# Side-chain swaps in a minibinder against D,D-heptose 1,7-bisphosphate phosphatase

The target was D,D-heptose 1,7-bisphosphate phosphatase from Gammaproteobacteria.

Target sequence: MAPAAFLDRDGVINVDHGYVSRWEDFEFLPHVPEALLMLQKAGYQLIVISNQSGIGRGFYTEQDVEDLNQCIAHHLKKQLGIKITGFYHCPHHPTDALGDYLVKCECRKPAPGMILHAAQEHSIDLADSLLVGDKASDIEAGKAAGVGRLFYVSSRTDVDRSVDCFPVTSLRDVADRL

Starting binder sequence: MSLEEFFKEFFEEMEEKMREYRELIKNAPSEEEKEKYKKEYHKEVKKYRAMARLAHKLGFPDLYN

A model of the two together, with the target as the first chain:
């Protein structure tokens, strides 16, 4: 089994413009491609884990998210030889969604379902893995899954940390600590 | 009223309105009526997304769902 870096998308990899669903709206945060390469060279499989309630809320589609993921993966591979092992998303919301998306599921963070599924699919050693998120729900999902190191990214240093985690200012900061 | 308070009130009101349309869609007695409510719902979605982008641009990224 190998370690992974479980990465939130919005606010960790890209600027969170609010329900980013298209490549033309996607903007990497500073030094993120370099940080991803550093994580890969350190032996981590790169796995993206995101809540995408915009699907369930009808803001964009499953296909929109899949198309964006393909653009991200293609760009990173072409520019720096970075391989994203997998993308996992949850389209559900327990109170604010259309049709069958209106459900309290096991995949929406803070539930650990996406992390556990990825770990099973890719034979990941969770205890030797890390997680990087910018919301309390990300950290809680990582803790519930048994991820060994939990990093909390904030552009605002005043964010309260109610969960045991390592505070950082960017994904590059995480990569520098390895 | 501050700009932050304006955004908070806007998103709260829009969430309530969108929730009302979701109930109308769920309980629609015919496919025609369901499609009518879906169209109205998506009009509100466009307003919501436009305001969310503006809130992010103006430094208030955490005020919406």
């Amino acid at each position: 089994m190998a370690p992974a870096a479980f990465l939130d998308r919005d606010g960790v990899i890209n600027v969170d413009h609010g329900y980013v669903s298209r490549w033309e709206d996607f903007e990497f945060l500073p030094h993120v491609p370099e940080a991803l390469l550093m994580l890969q060279k350190a032996g981590y499989q790169l796995i993206v884990i995101s809540n995408q309630s915009g699907i369930g809320r009808g803001f964009y589609t499953e296909q929109d998210v899949e198309d964006l993921n393909q653009c991200i993966a293609h760009h990173l591979k072409k520019q720096l030889g970075i391989k994203i092992t997998g993308f996992y998303h949850c389209p559900h919301h327990p109170t604010d969604a259309l049709g069958d998306y209106l459900v309290k599921c096991e995949c929406r963070k803070p539930a650990p379902g996406m992390i556990l599924h990825a770990a099973q699919e890719h034979s990941i050693d969770l205890a030797d893995s890390l997680l990087v998120g910018d919301k309390a729900s990300d950290i809680e999902a990582g803790k519930a899954a048994g991820v060994g190191r939990l990093f909390y990214v904030s552009s605002r240093t005043d964010v309260d940390r109610s969960v045991d985690c390592f505070p950082v200012t960017s994904l590059r900061d995480v990569a520098d600590r390895l | 009223m501050s700009l932050e308070e304006f955004f908070k009130e806007f998103f709260e009101e829009m969430e309530e309105k969108m929730r009302e349309y979701r109930e109308l869609i769920k309980n629609a007695p015919s496919e025609e009526e369901k499609e009518k409510y879906k169209k109205e719902y998506h009009k509100e979605v466009k307003k919501y997304r436009a305001m969310a982008r503006l809130a992010h641009k103006l430094g208030f990224p955490d005020l919406y769902n």

Every structure and every effect on binding described here is a computational estimate, not a measurement.

1. The first mutant swapped E to D at position 15 and M to W at position 18, both in the binder's first helix. E15 had formed a salt bridge with target R57 near the like-charged target D96, and M18 had rested against target F59. Binding was expected to decrease relative to the starting design, which remained the baseline. No reliable binding arrangement emerged. A shorter acid might have missed R57, or the bulky W might have crowded F59.

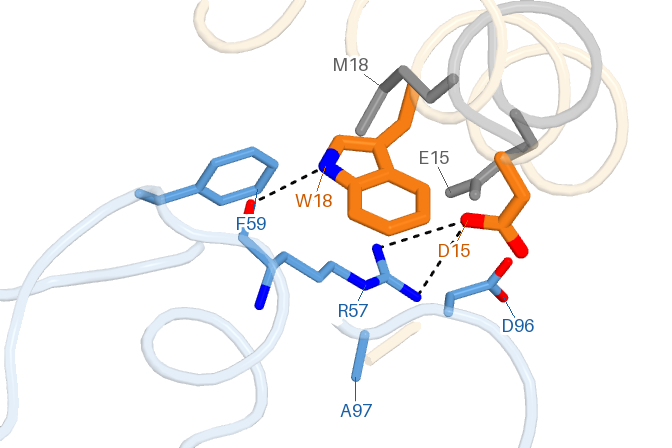
E to D at position 15 and M to W at position 18 near target R57, F59 and D96, with old side chains gray, new ones orange and target residues blue. In every panel, a dashed line is a polar contact in that particular model; only those that persist from model to model count as bonds in the text.

2. Next came V to A at position 45, in the second helix, and N to H at position 65, the binder's last residue. V45 had touched target F59, while N65 had hydrogen-bonded to target D96 and, through its backbone, to target Y19. With these swaps, the predicted interaction was strengthened, and the mutant became the baseline. A45 still met F59, and H65 traded the D96 bond for a backbone bond to target R57. Binder R49 and A52 gained packing on Y19, and binder R53 bonded to the backbone of target G18. The helix may have settled closer, though neither swap could be credited alone.

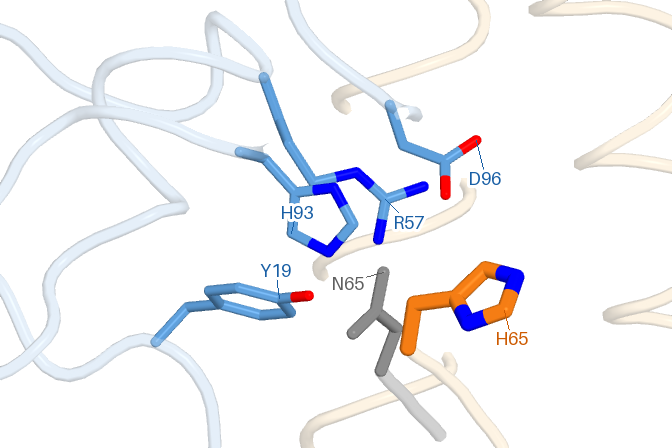
N to H at position 65, with target Y19, R57, H93 and D96.

3. This mutant combined M to L at position 18, Y to Q at position 41 and A to D at position 52. M18 had lain against target F59 and A52 against target Y19, while Y41 had hydrogen-bonded to the backbone of target R57 and leaned on target L98. Versus the baseline, the mutant was predicted to bind far worse and was dropped. Its placement on the target was uncertain. Losing the Y41 ring or pressing a charge against Y19 could each have been costly.

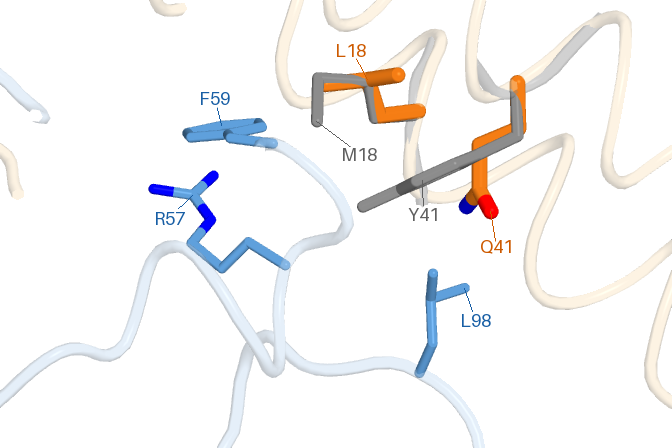
Y to Q at position 41 and M to L at position 18, overlaid on the baseline pose beside target R57, F59 and L98.

4. The swaps here were E to D at position 15, I to E at position 25 and D to I at position 62. E15 had paired with target R57, I25 had grazed target L98, and D62, in the binder's closing loop, had formed a salt bridge with target R156. The binder's modelled hold on the target was much weaker, so the baseline stood. No dependable pose was found. Disturbing two salt bridges while placing an acid near the oily L98 may have been too much.

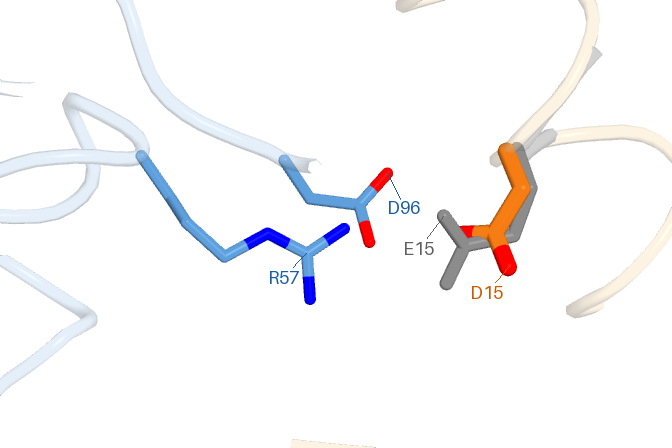
E to D at position 15, overlaid on the baseline pose with target R57 and D96.

5. Three swaps fell in the second helix: Y to R at position 41, A to L at position 45 and R to E at position 53. Y41 had engaged target R57 and L98, and A45 had touched target F59. R53 had bonded to the backbone of target G18 and Y19 and paired with target D25. The predicted interface was much less stable, and the mutant was discarded. It had no convincing pose. Among several possible causes, E53 would have set one negative charge against another at D25.

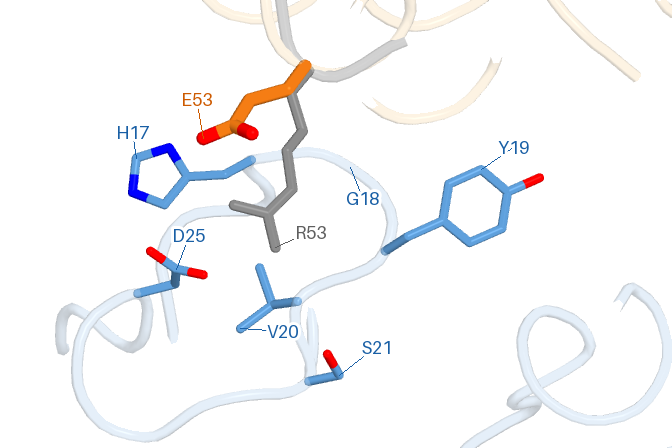
R to E at position 53, overlaid on the baseline pose near target G18, Y19 and D25.

6. M to W at position 18 was then tested alone, replacing the flexible side chain that lay on target F59. Binding was expected to fall steeply, and the baseline was kept. The mutant could not be placed with confidence. This swap was therefore damaging by itself, probably because the rigid double ring did not fit a space that M could bend into.

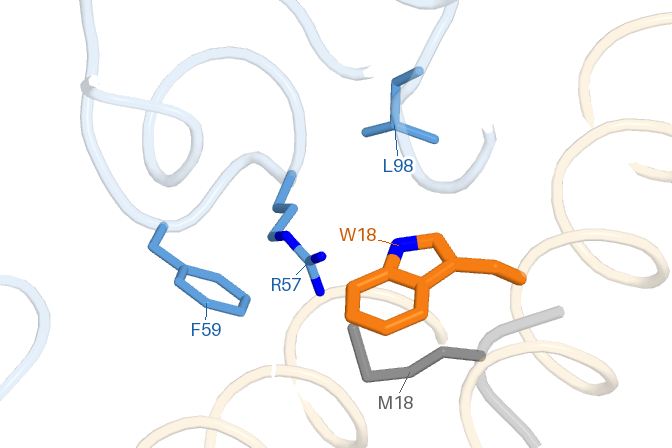
M to W at position 18, with target R57, F59 and L98.

7. Another single swap, Y to R at position 41, replaced the residue that spanned the backbone of target R57 and the side chain of target L98. The computed interaction was severely undermined, and the swap was not retained. No trustworthy pose remained. R can donate hydrogen bonds, but it probably made a poor substitute for a flat ring against L98, and it brought a positive charge toward R57.

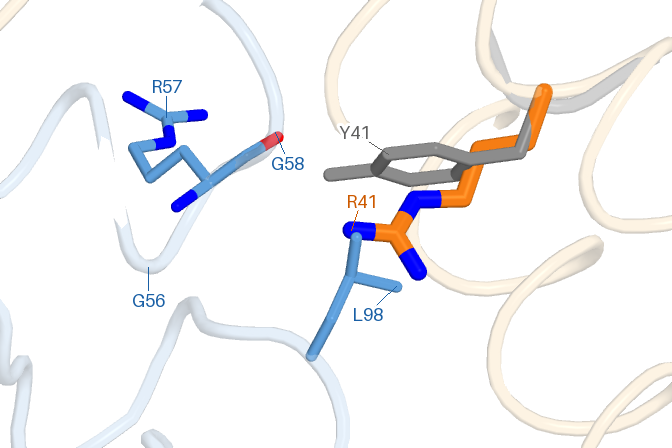
Y to R at position 41, overlaid on the baseline pose among target G56, R57, G58 and L98.

8. This mutant carried E to K at position 15, R to E at position 22 and Y to V at position 41. E15 had paired with target R57, binder R22 had paired with target D96 and touched target L98, and Y41 had contacted R57 and L98. It was predicted to bind far worse than the baseline and was set aside. With no clear pose, the cause stayed open, although E22 could have repelled D96 and V41 lacked the reach and hydroxyl of Y.

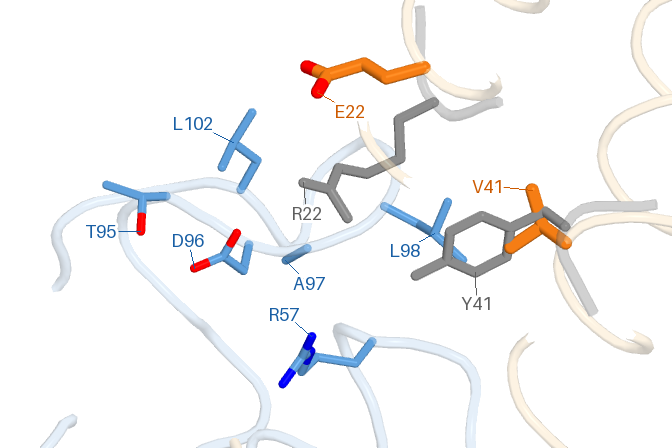
R to E at position 22 and Y to V at position 41, overlaid on the baseline pose near target R57, D96 and L98.

9. The next swaps were M to W at position 18, R to L at position 53 and H to N at position 56. M18 had touched target F59, and R53 had bonded to target G18, Y19 and D25. H56 had lain along target D16, H17 and G18, hydrogen-bonding to the D16 backbone. The predicted hold was much weaker, leaving the baseline in place. The pose was again unreliable. Since W18 had been harmful alone, this said little about the other two swaps.

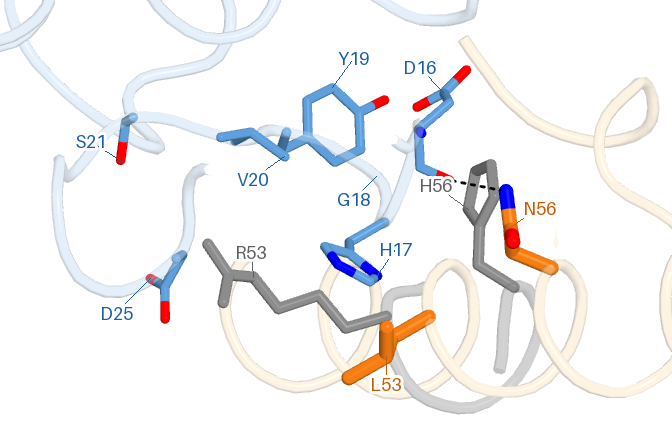
R to L at position 53 and H to N at position 56, with target D16, H17, G18, Y19 and D25.

10. Y to L at position 41 put a purely nonpolar side chain where Y had met target R57 and L98. The modelled interface was far less stable, and Y41 stayed. No credible pose resulted. With both R and L faring badly alone, the site appeared to need the combination that Y offered: a ring for packing and a hydroxyl positioned to reach the target backbone.

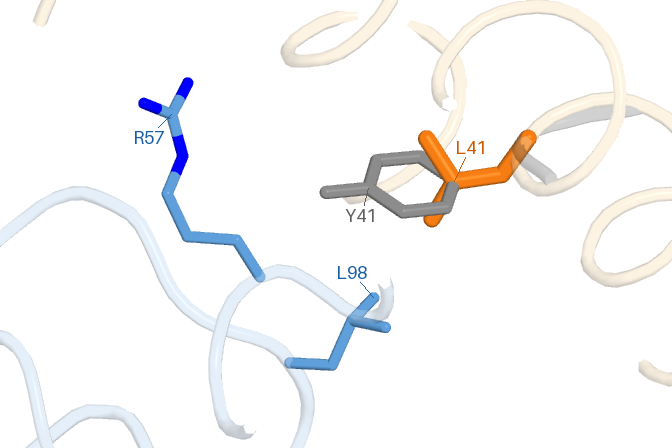
Y to L at position 41, overlaid on the baseline pose with target R57 and L98.

11. This mutant joined A to L at position 45, Y to M at position 48 and R to Q at position 49. All three old residues had touched target F59. Y48 had also rested on target R57, and R49 had packed on target Y19 and hydrogen-bonded to target S21 and the Y19 and F59 backbones. Binding was expected to decrease, so none was kept. The mutant lacked a well-defined pose. Added bulk at 45 or loss of the ring at 48 may have spoiled the fit around F59.

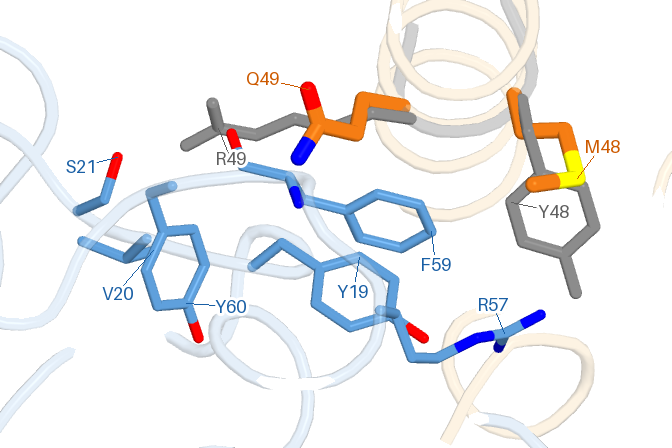
R to Q at position 49 and Y to M at position 48, overlaid on the baseline pose near target Y19, S21, R57 and F59.

12. R to T at position 53 shortened the side chain that had reached target D25 and the backbone of target G18 and Y19. The predicted interaction was greatly strengthened, making this the new baseline. T53 only brushed target H17 and G18. Binder K57 gained packing on H17, and binder H65 exchanged its bond to target R57 for one to target D96. The contacts did not readily explain so large a gain, but a compact residue may have let the helix sit more comfortably against this loop.

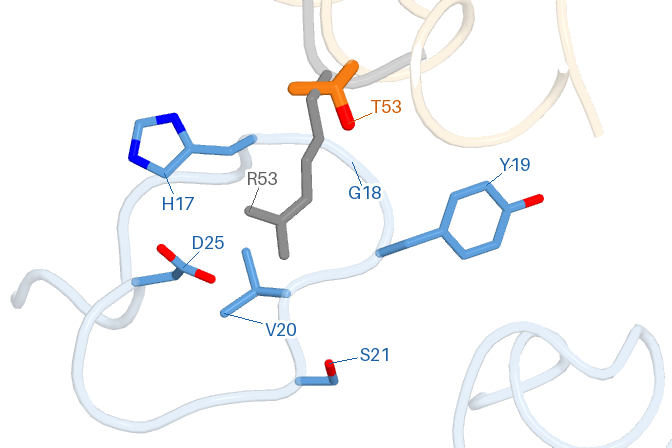
R to T at position 53, with target H17, G18, Y19 and D25.

13. H to K at position 56 replaced the ring that had packed on target D16 and H17 and bonded to the D16 backbone. The mutant was computed to bind far worse than the baseline and was dropped. K56 kept the packing and made a salt bridge with D16, but the backbone bond vanished, as did the contacts of binder K57 with target H17 and binder D62 with target R156. A flexible charge pair apparently could not replace the precise anchoring of H.

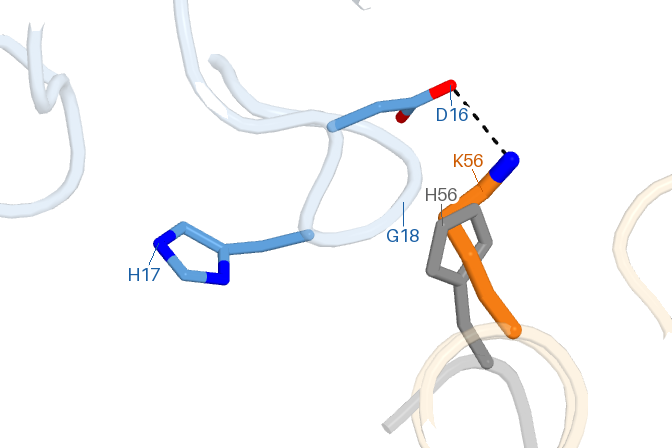
H to K at position 56, with target D16, H17 and G18.

14. M to I at position 14 altered a first-helix residue with no lasting target contact. The binder's predicted hold was weaker, and M14 was retained. I14 made no steady contact either, although binder R22 lost its packing on target A97 and gained a bond to the backbone of target T95. The contacts gave no clear explanation. The branched side chain may have disturbed the binder's own helix packing.

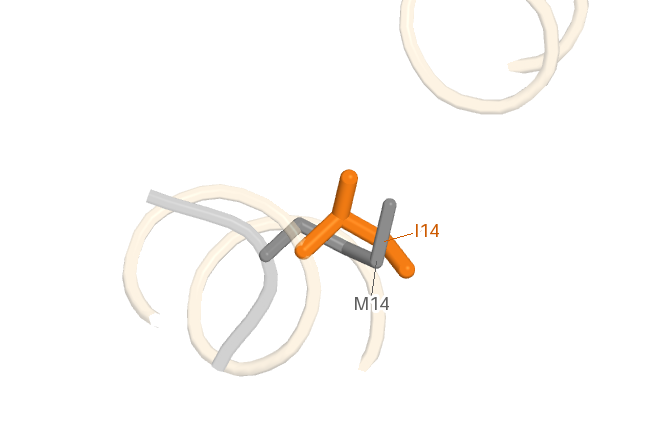
M to I at position 14, with no target residue near enough to be drawn.

15. This mutant combined E to R at position 15, R to A at position 49 and H to R at position 65. E15 had paired with target R57 close to target D96, R49 had bonded to target Y19, S21 and F59, and H65 had bonded to Y19 and D96. The modelled interface was more stable, and all three swaps entered the baseline. R15 lightly touched R57 and D96, A49 kept packing on F59, and R65 formed a salt bridge with target D16 despite the nearby positive target K135. Binder Y48 and Y64 gained hydrogen bonds to R57. Better charge matching and less bulk may both have helped, but no swap was isolated.

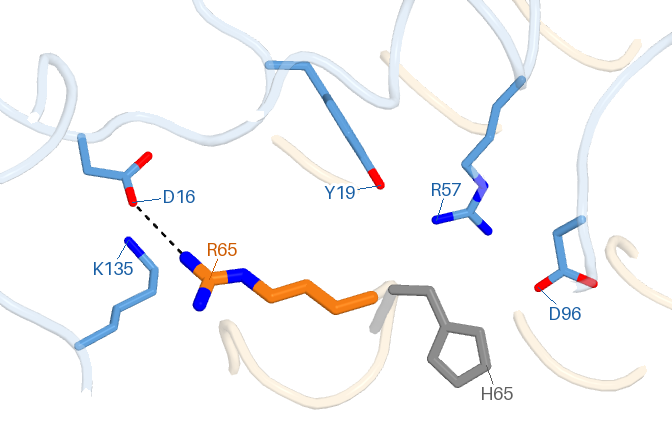
H to R at position 65, with target D16, Y19, R57, D96 and K135.

16. R to F at position 22 was paired with H to N at position 56. Binder R22 had packed on target D96 and L98 and formed a salt bridge with D96, while H56 had gripped target D16 and H17. Binding was expected to drop sharply, so the baseline stood. F22 packed on target D96, A97 and L98, and binder R19 took over the salt bridge. N56, however, kept only H17, and binder T53 and K57 lost contacts with target G18 and H17. This pointed toward position 56, without clearing F22.

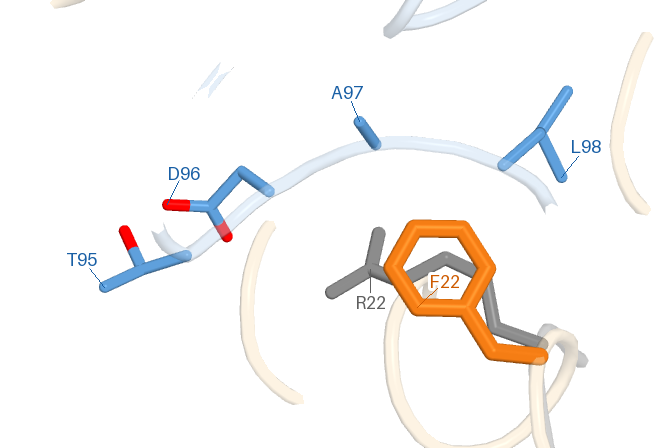
R to F at position 22, with target T95, D96, A97 and L98.

17. R to I at position 22, made alone, replaced that same partner of target D96 and L98. The predicted interaction was strengthened, and the swap was kept. I22 packed on target D96 and A97, while binder R19 paired with D96 and binder R15 packed against it. A compact nonpolar residue seemed to suit this spot when neighbors could supply the charge.

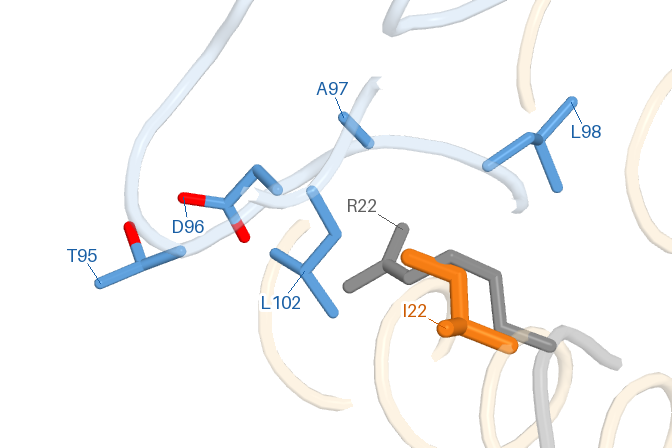
R to I at position 22, with target T95, D96, A97, L98 and L102.

Mutant 17 was the best design overall, with a confidently modelled interface and much stronger predicted binding than the start. It differed from the start at R15, I22, A45, A49, T53 and R65.

Final binder sequence: MSLEEFFKEFFEEMREKMREYIELIKNAPSEEEKEKYKKEYHKEAKKYAAMATLAHKLGFPDLYR

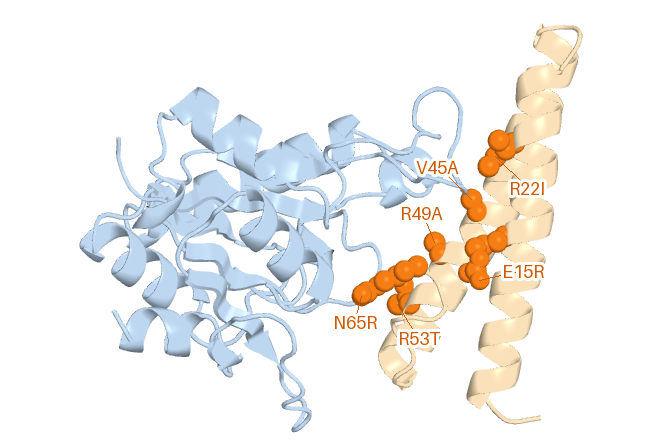
The whole final complex, with the target pale blue, the binder pale orange and side chains that differ from the start as orange spheres.

Against this target, the predictions favored ring-bearing anchors with small residues between them. Binder Y41 and H56 had the clearest support, each combining packing with a hydrogen bond to the target backbone, at R57 and D16 respectively. Binder Y48 and Y64 added contacts with target R57, F59 and Y19. Small side chains suited the second helix: A at 45 and 49 against F59, A at 52 against Y19 and, most clearly, T at 53.

The preferred design also met the target's acids with positive charge, using binder R15 and R19 near D96 and binder R65 at D16, with nonpolar I22 beside target A97. The predictions argued against replacing Y41 or H56, and against W at 18 or I at 14. Acids at 22, 52 and 53 and L at 45 appeared only in unfavorable combinations, so the case against them was less certain. Salt bridges alone were a poor guide, since predicted binding rose when one was removed at position 53 and fell when one was added at position 56.